# Fitting a helical minibinder to a HIT domain-containing protein

The chemical problem at this site on a HIT domain-containing protein is that greasy and polar groups lie side by side, many of them on loops. A binder has to cover leucine, valine and isoleucine side chains while leaving the neighbouring carboxylates, amides and backbone with hydrogen-bond partners. All structures and outcomes here are model predictions, and experiments might show otherwise.

The target sequence: MASNGEPQQDCLFCKIVAGEVPATLVRETDTTVAFRDINPQAPTHVLVIPKAHYPDAASLAAAAPEVAADVLREAGEVAALEKITPADGEGPGVGYRVVFNTGAGAGQTVFHAHAHVLGGRGLEWPPG

The 74-residue starting binder: NSEREDDELFFRAMMAFFSGTMSLAEAERRLAALRGSKSPRVRVFLEKWERASSPKSMEKAFLEFVDAVKAAYQ

Structure prediction before any mutation:
Amino acid sequence: MASNGEPQQDCLFCKIVAGEVPATLVRETDTTVAFRDINPQAPTHVLVIPKAHYPDAASLAAAAPEVAADVLREAGEVAALEKITPADGEGPGVGYRVVFNTGAGAGQTVFHAHAHVLGGRGLEWPPG
Amino acid sequence: NSEREDDELFFRAMMAFFSGTMSLAEAERRLAALRGSKSPRVRVFLEKWERASSPKSMEKAFLEFVDAVKAAYQ
């Protein structure tokens, strides 16, 4: 079934958007929600998601490119709020990564597009 | 632990698992620690987890758990 962005009844992230599953919200816009990862892997670990339901970042970008851009813009706004942008200093505590996991093989467990915003410490290779 | 404490532990572990930051092995360890929970909701979900055949069925079961917790504490 082709996605049309409508909320899905059995999607955890759609339920977070609707306020039906509790989450610690960081920012909200007309098209996006940002909330803290409950098991953070860095001093800043925030998930930025579209309110519209698309299964992954590529599907989102193909179907709703302006919303995909909003997700990236809001990742930057989260970084600014958290004071982890390049303008906030130098060294390992500033700079951030925006990560979209796509597919179970990359660790995706909920098939609603979401960006991980990670920062507040040095970030290394390999990823993961 | 009380029912409420076990509900909270279960909720937090499952949110961590579904965000992709907790491995399946870690999730199963946490679930094993909740066997015999006083929470009937946790016990029902553990049964569903053991029977789950896909990530989607696990996600669906978790949402049912959340609904049951909300009904229990309204």

Binder helix 1 lays F11, M15 and F18 against the target's nonpolar side chains, while S19 and the adjoining loop residue T21 hydrogen-bond to target D37 and N39. Helix 4 runs along target D10, C11, L12 and K15 and reaches E20. This design is the current lead at the outset, and each mutant is built on the lead of the moment.

## F11Y and F17I

If the binder takes on F to Y at position 11 and F to I at position 17, its engagement with the target will likely be severely impaired. On helix 1, Y11 keeps target V21 but trades packing against P22 for a hydrogen bond to its backbone. Binder I17 retains the backbone bond to target T109, while K56 loses its salt bridge to target D10. The new hydrogen bond may be poor payment for these losses.

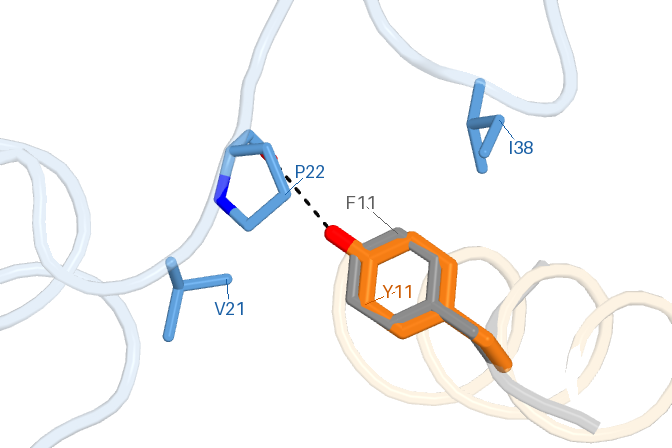
F to Y at position 11 beside target V21, P22 and I38, with the old side chain gray, the new one orange and the target blue. Only one of the repeated predictions is pictured each time, with dashes for its possible hydrogen bonds; the discussion ignores those that don't recur across predictions.

## T21Q, F62Y and K70R

What T to Q at position 21, F to Y at position 62 and K to R at position 70 do, basically, is reduce predicted binding sharply. In the lead, these residues meet target N39 and Q41, L12, and the E20 backbone, respectively. The mutant cannot be placed reliably, so the culprit is unknown.

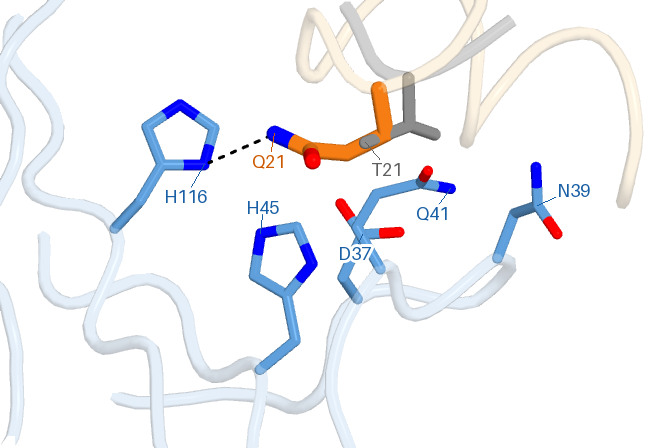
T to Q at position 21, near target D37, N39 and Q41.

## A16V, F18W and E59K

With A to V at position 16, F to W at position 18 and E to K at position 59 applied, binding is presumably much reduced. Binder F18 and E59 originally share target L12 and V110, and A16 rests on target N39. No dependable complex emerges; crowding and the charge reversal are both plausible causes.

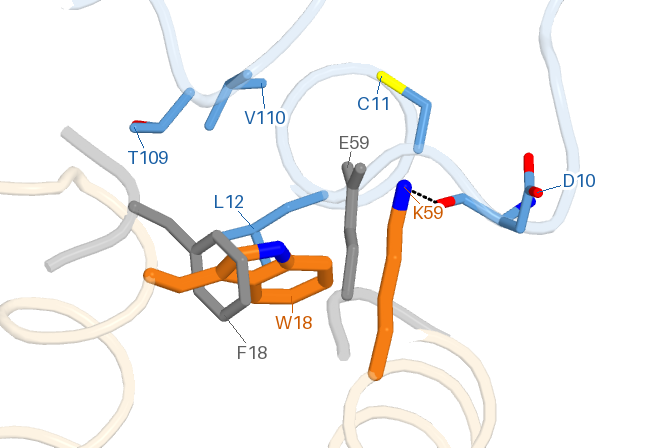
F to W at position 18 and E to K at position 59, around target L12 and V110.

## A16K, E59H and L63F

If A to K at position 16, E to H at position 59 and L to F at position 63 go ahead, the current lead is expected to be by far the better binder. Its E59 and L63 fit helix 4 against target C11 and L12. Rings may not fit there, nor lysine beside target N39, but the mutant's orientation is too uncertain to tell.

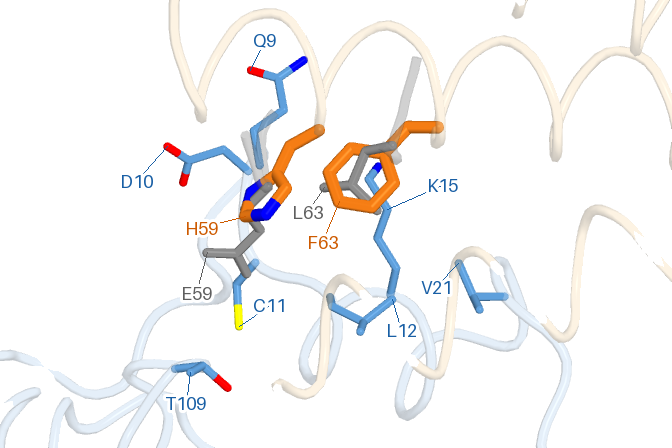
L to F at position 63 and E to H at position 59, along target D10, C11, L12 and K15.

## F11Y and G20Y

Under the mutant with F to Y at position 11 and G to Y at position 20, interaction is predicted to be strongly disfavoured. Binder Y11 again swaps packing on target P22 for a hydrogen bond, and adds I38, while Y20 settles against target G107. The added contacts do not explain the loss, though the binder's loop may need glycine's backbone freedom.

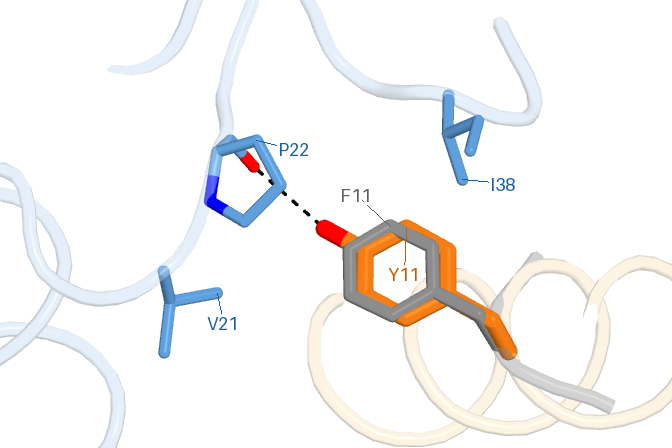
F to Y at position 11, facing target V21, P22 and I38.

## V66I and K70H

If the binder takes on V to I at position 66 and K to H at position 70, its engagement will likely be impaired. On helix 4, isoleucine packs against target V21, which valine only grazes. Histidine, however, loses lysine's hydrogen bond to the target E20 backbone, perhaps for want of reach.

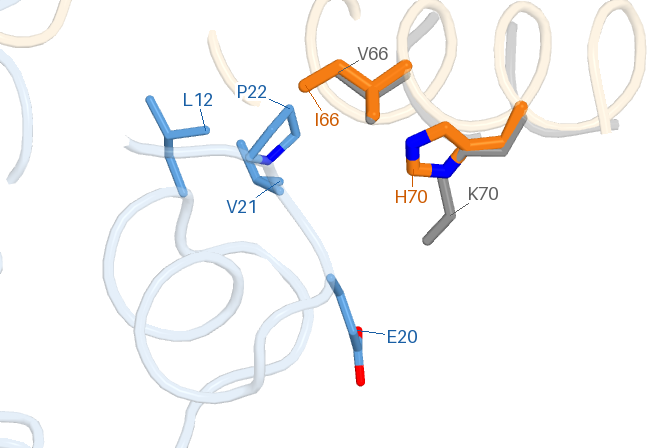
V to I at position 66 and K to H at position 70, near target E20 and V21.

## A16D and E59F

What A to D at position 16 and E to F at position 59 do is cut modelled binding steeply. A charge replaces the methyl beside target N39, and a phenyl ring cannot reproduce glutamate's hydrogen bond to the target L12 backbone. Either could matter, but there is no trustworthy arrangement to inspect.

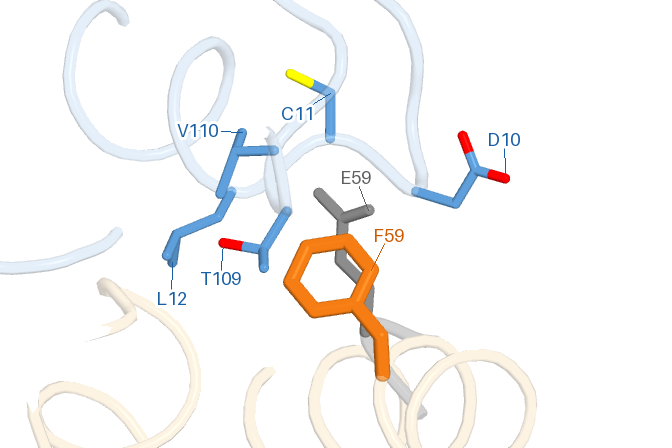
E to F at position 59, beside target C11, L12 and V110.

## R12W, A16M and F17I

With R to W at position 12, A to M at position 16 and F to I at position 17 applied, binding is presumably far weaker. The original helix 1 residues meet target I38, N39 and T109. Extra bulk at the first two could lift the helix away, though the mutant's placement is unresolved.

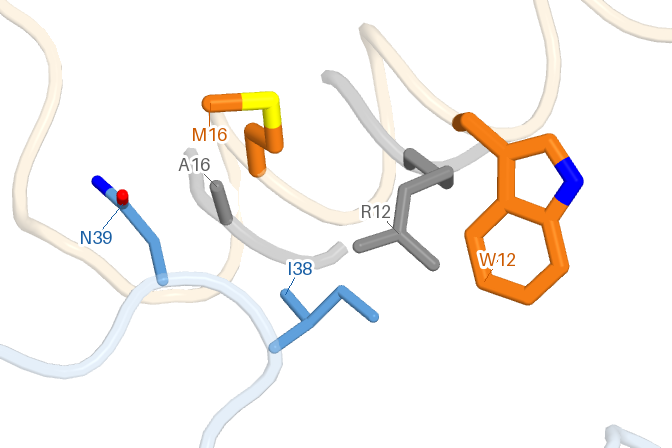
A to M at position 16 and R to W at position 12, by target I38 and N39.

## T21G and E59K

If T to G at position 21 and E to K at position 59 go ahead, the current lead is predicted to bind far better. Glycine removes the loop side chain that meets target N39 and Q41, and lysine replaces the carboxylate bonded to the target L12 backbone. Losing both anchors may be why no clear docking emerges.

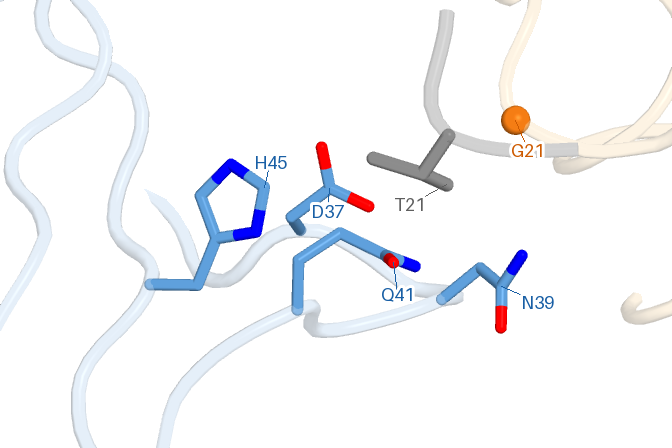
T to G at position 21, near target D37, N39 and Q41.

## R12F and S19H

Under the mutant with R to F at position 12 and S to H at position 19, interaction is computed to be disfavoured. Binder F12 keeps target I38 and adds N39. H19 retains the bond to target D37, bonds to the I38 backbone and packs among F13, F35 and L47. Yet binder T21 loses a hydrogen bond to target N39, and L63 leaves target C11, so accommodating the rings may cost their neighbours.

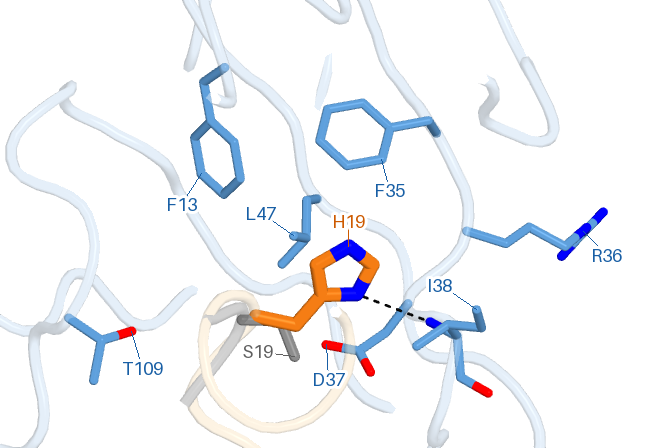
S to H at position 19, among target F13, F35, D37, I38 and L47.

## F10A and E50A

If the binder takes on F to A at position 10 and E to A at position 50, its engagement will likely be enhanced. Neither position, on helices 1 and 3, steadily touches the target before or after, and binder L63 even loses target C11, so contacts do not explain the gain. Alanine's preference for helices might help. Both substitutions carry forward in the new lead.

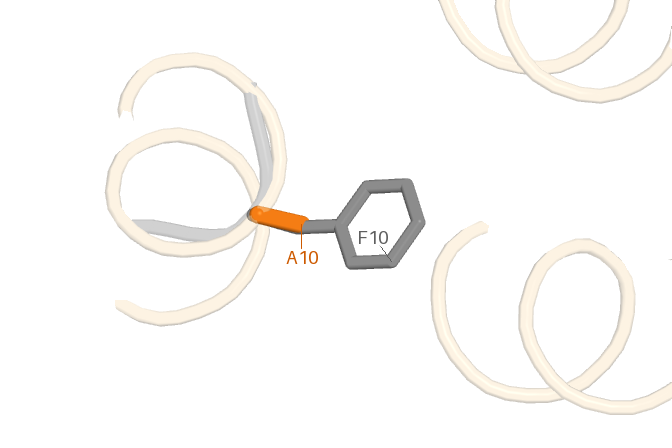
F to A at position 10, with no target residue near enough to draw.

## T21S and K60R

What T to S at position 21 and K to R at position 60 do, basically, is leave predicted binding about as it was. Serine stays bonded to target N39 and adds D37, but gives up packing on Q41. Arginine turns a glancing contact with target D10 into a salt bridge. The effects may cancel, and neither substitution is kept.

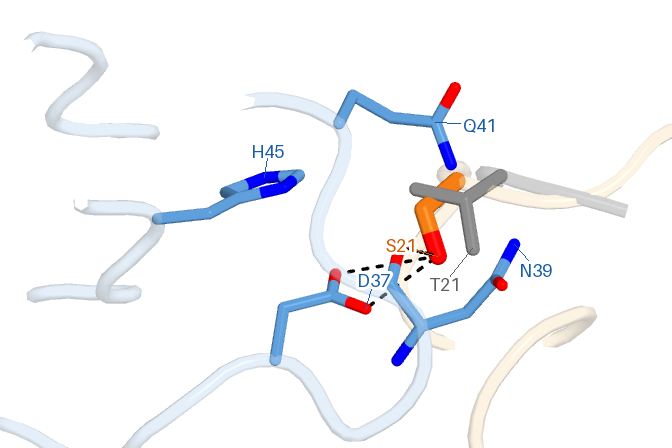
T to S at position 21, beside target D37, N39 and Q41.

## F17W and F62R

With F to W at position 17 and F to R at position 62 applied, binding is presumably greatly reduced. In the lead, F17 lies against target T109 and F62 against target L12. A charge beside that leucine seems unsuitable, but without a credible complex the tryptophan cannot be cleared.

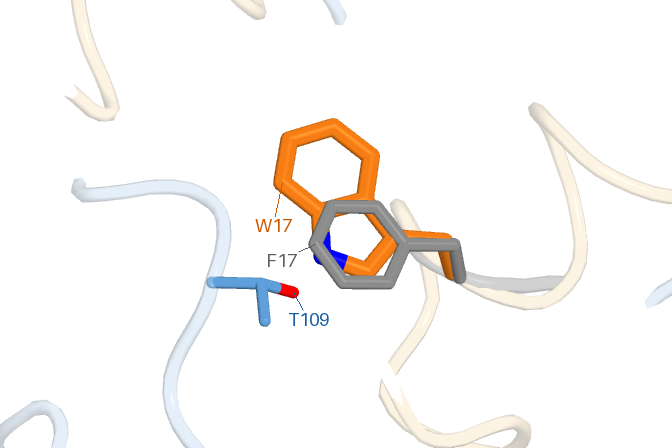
F to W at position 17 near target T109, laid onto the earlier design's pose.

## F18V, V66I and K70E

If F to V at position 18, V to I at position 66 and K to E at position 70 go ahead, the current lead is expected to be much the better binder. Valine probably cannot span target L12 and V110 as the ring does, and glutamate could repel target E20. The mutant's geometry, including I66 near target V21, remains uncertain.

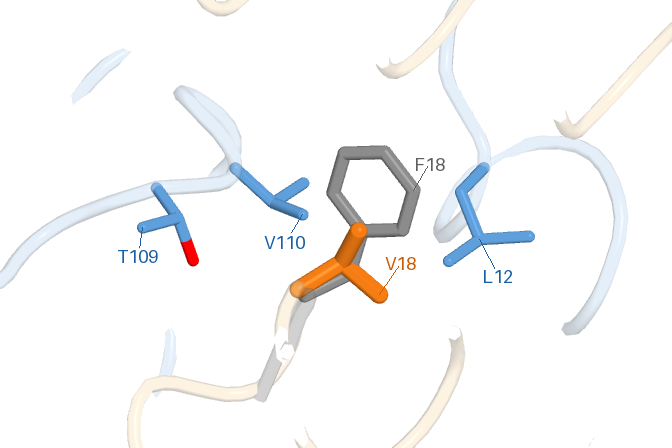
F to V at position 18, facing target L12, T109 and V110.

## T21S and K56F

Under the mutant with T to S at position 21 and K to F at position 56, interaction is predicted to be disfavoured. Serine again bonds to target D37 and N39. On helix 4, phenylalanine abandons lysine's packing and hydrogen bond with target D10 for target F111. Since the earlier serine mutant holds level, suspicion falls mainly on position 56.

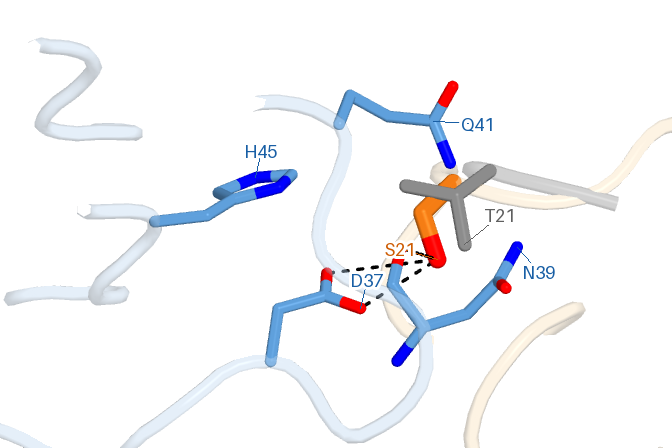
T to S at position 21, with target D37, N39, Q41 and H45.

## R12K and L63M

If the binder takes on R to K at position 12 and L to M at position 63, its engagement will likely be badly impaired. Lysine keeps target I38, and methionine keeps target D10, L12 and K15 while adding C11. The visible loss is indirect: binder M15 leaves target L12. That may loosen the hydrophobic centre, though it hardly explains so large a drop.

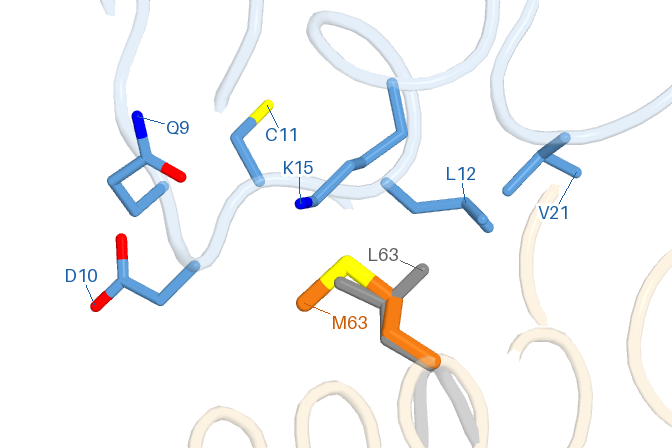
L to M at position 63, along target D10, C11, L12 and K15.

## D7E, S19T and K60R

What D to E at position 7, S to T at position 19 and K to R at position 60 do is boost predicted binding. Threonine keeps serine's hydrogen bond to target D37 and, with its extra methyl, packs against F13, D37 and L47. Binder R60 forms a salt bridge with target D10, while position 7 stays out of steady contact. Threonine is an attractive explanation, but it is not tested alone. All three pass into the new lead.

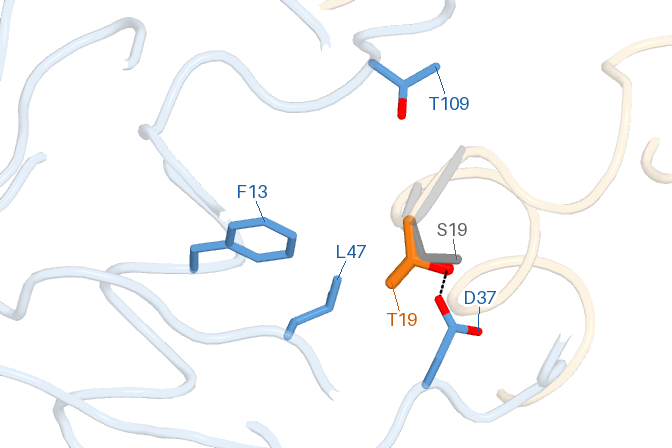
S to T at position 19, among target F13, D37 and L47.

## R12N and L63A

With R to N at position 12 and L to A at position 63 applied, binding is presumably much reduced. Asparagine still touches target I38, but alanine loses target D10 and L12, keeping only K15. Binder K56 also loses its whole hold on D10, suggesting that leucine helps seat helix 4.

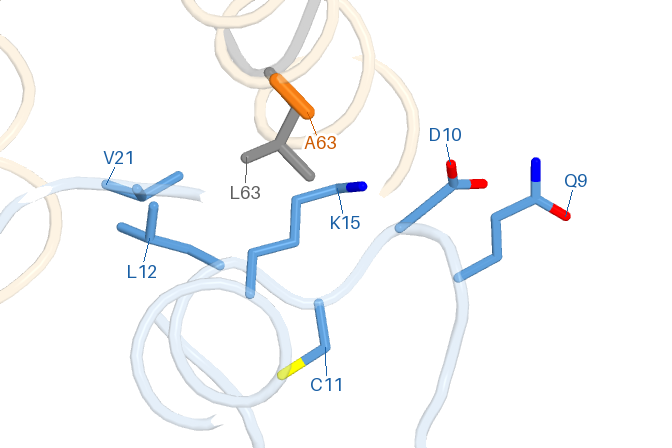
L to A at position 63, near target D10, L12 and K15.

## The final design and what the target wants

The best design overall: NSEREDEELAFRAMMAFFTGTMSLAEAERRLAALRGSKSPRVRVFLEKWARASSPKSMERAFLEFVDAVKAAYQ

It carries E7, A10, T19, A50 and R60, has a confidently modelled interface, and is predicted to bind far better than the start.

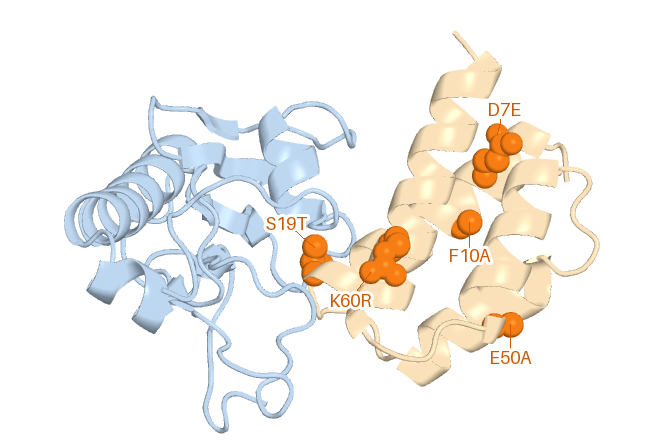
The final complex, with the target pale blue, the binder pale orange and side chains differing from the start as orange spheres.

The predictions favour a hydrophobic centre in which binder M15, F18, F62 and L63 surround target L12, with F11 covering target V21, P22 and I38 and V66 beside V21. At binder position 19, a small hydroxyl-bearing residue appears to suit the mixed pocket, with threonine serving both target D37 and its greasy neighbours.

Around that centre, they favour polar anchors: binder T21, or possibly serine, for target N39; basic K56 and R60 for target D10; and E59 and K70 for the target backbone at L12 and E20. The backbone of binder F17 and F18 holds target T109, and R12 lies along target I38.

The predictions disfavour mutants that enlarge binder A16 or G20, put tyrosine at position 11, or replace R12, F17, F18, K56, E59, F62, L63 or K70. Every mutant combines substitutions, so these are warnings about positions and fall short of individual verdicts. Extra contacts alone are a poor guide here, especially when they displace existing packing or hydrogen bonds.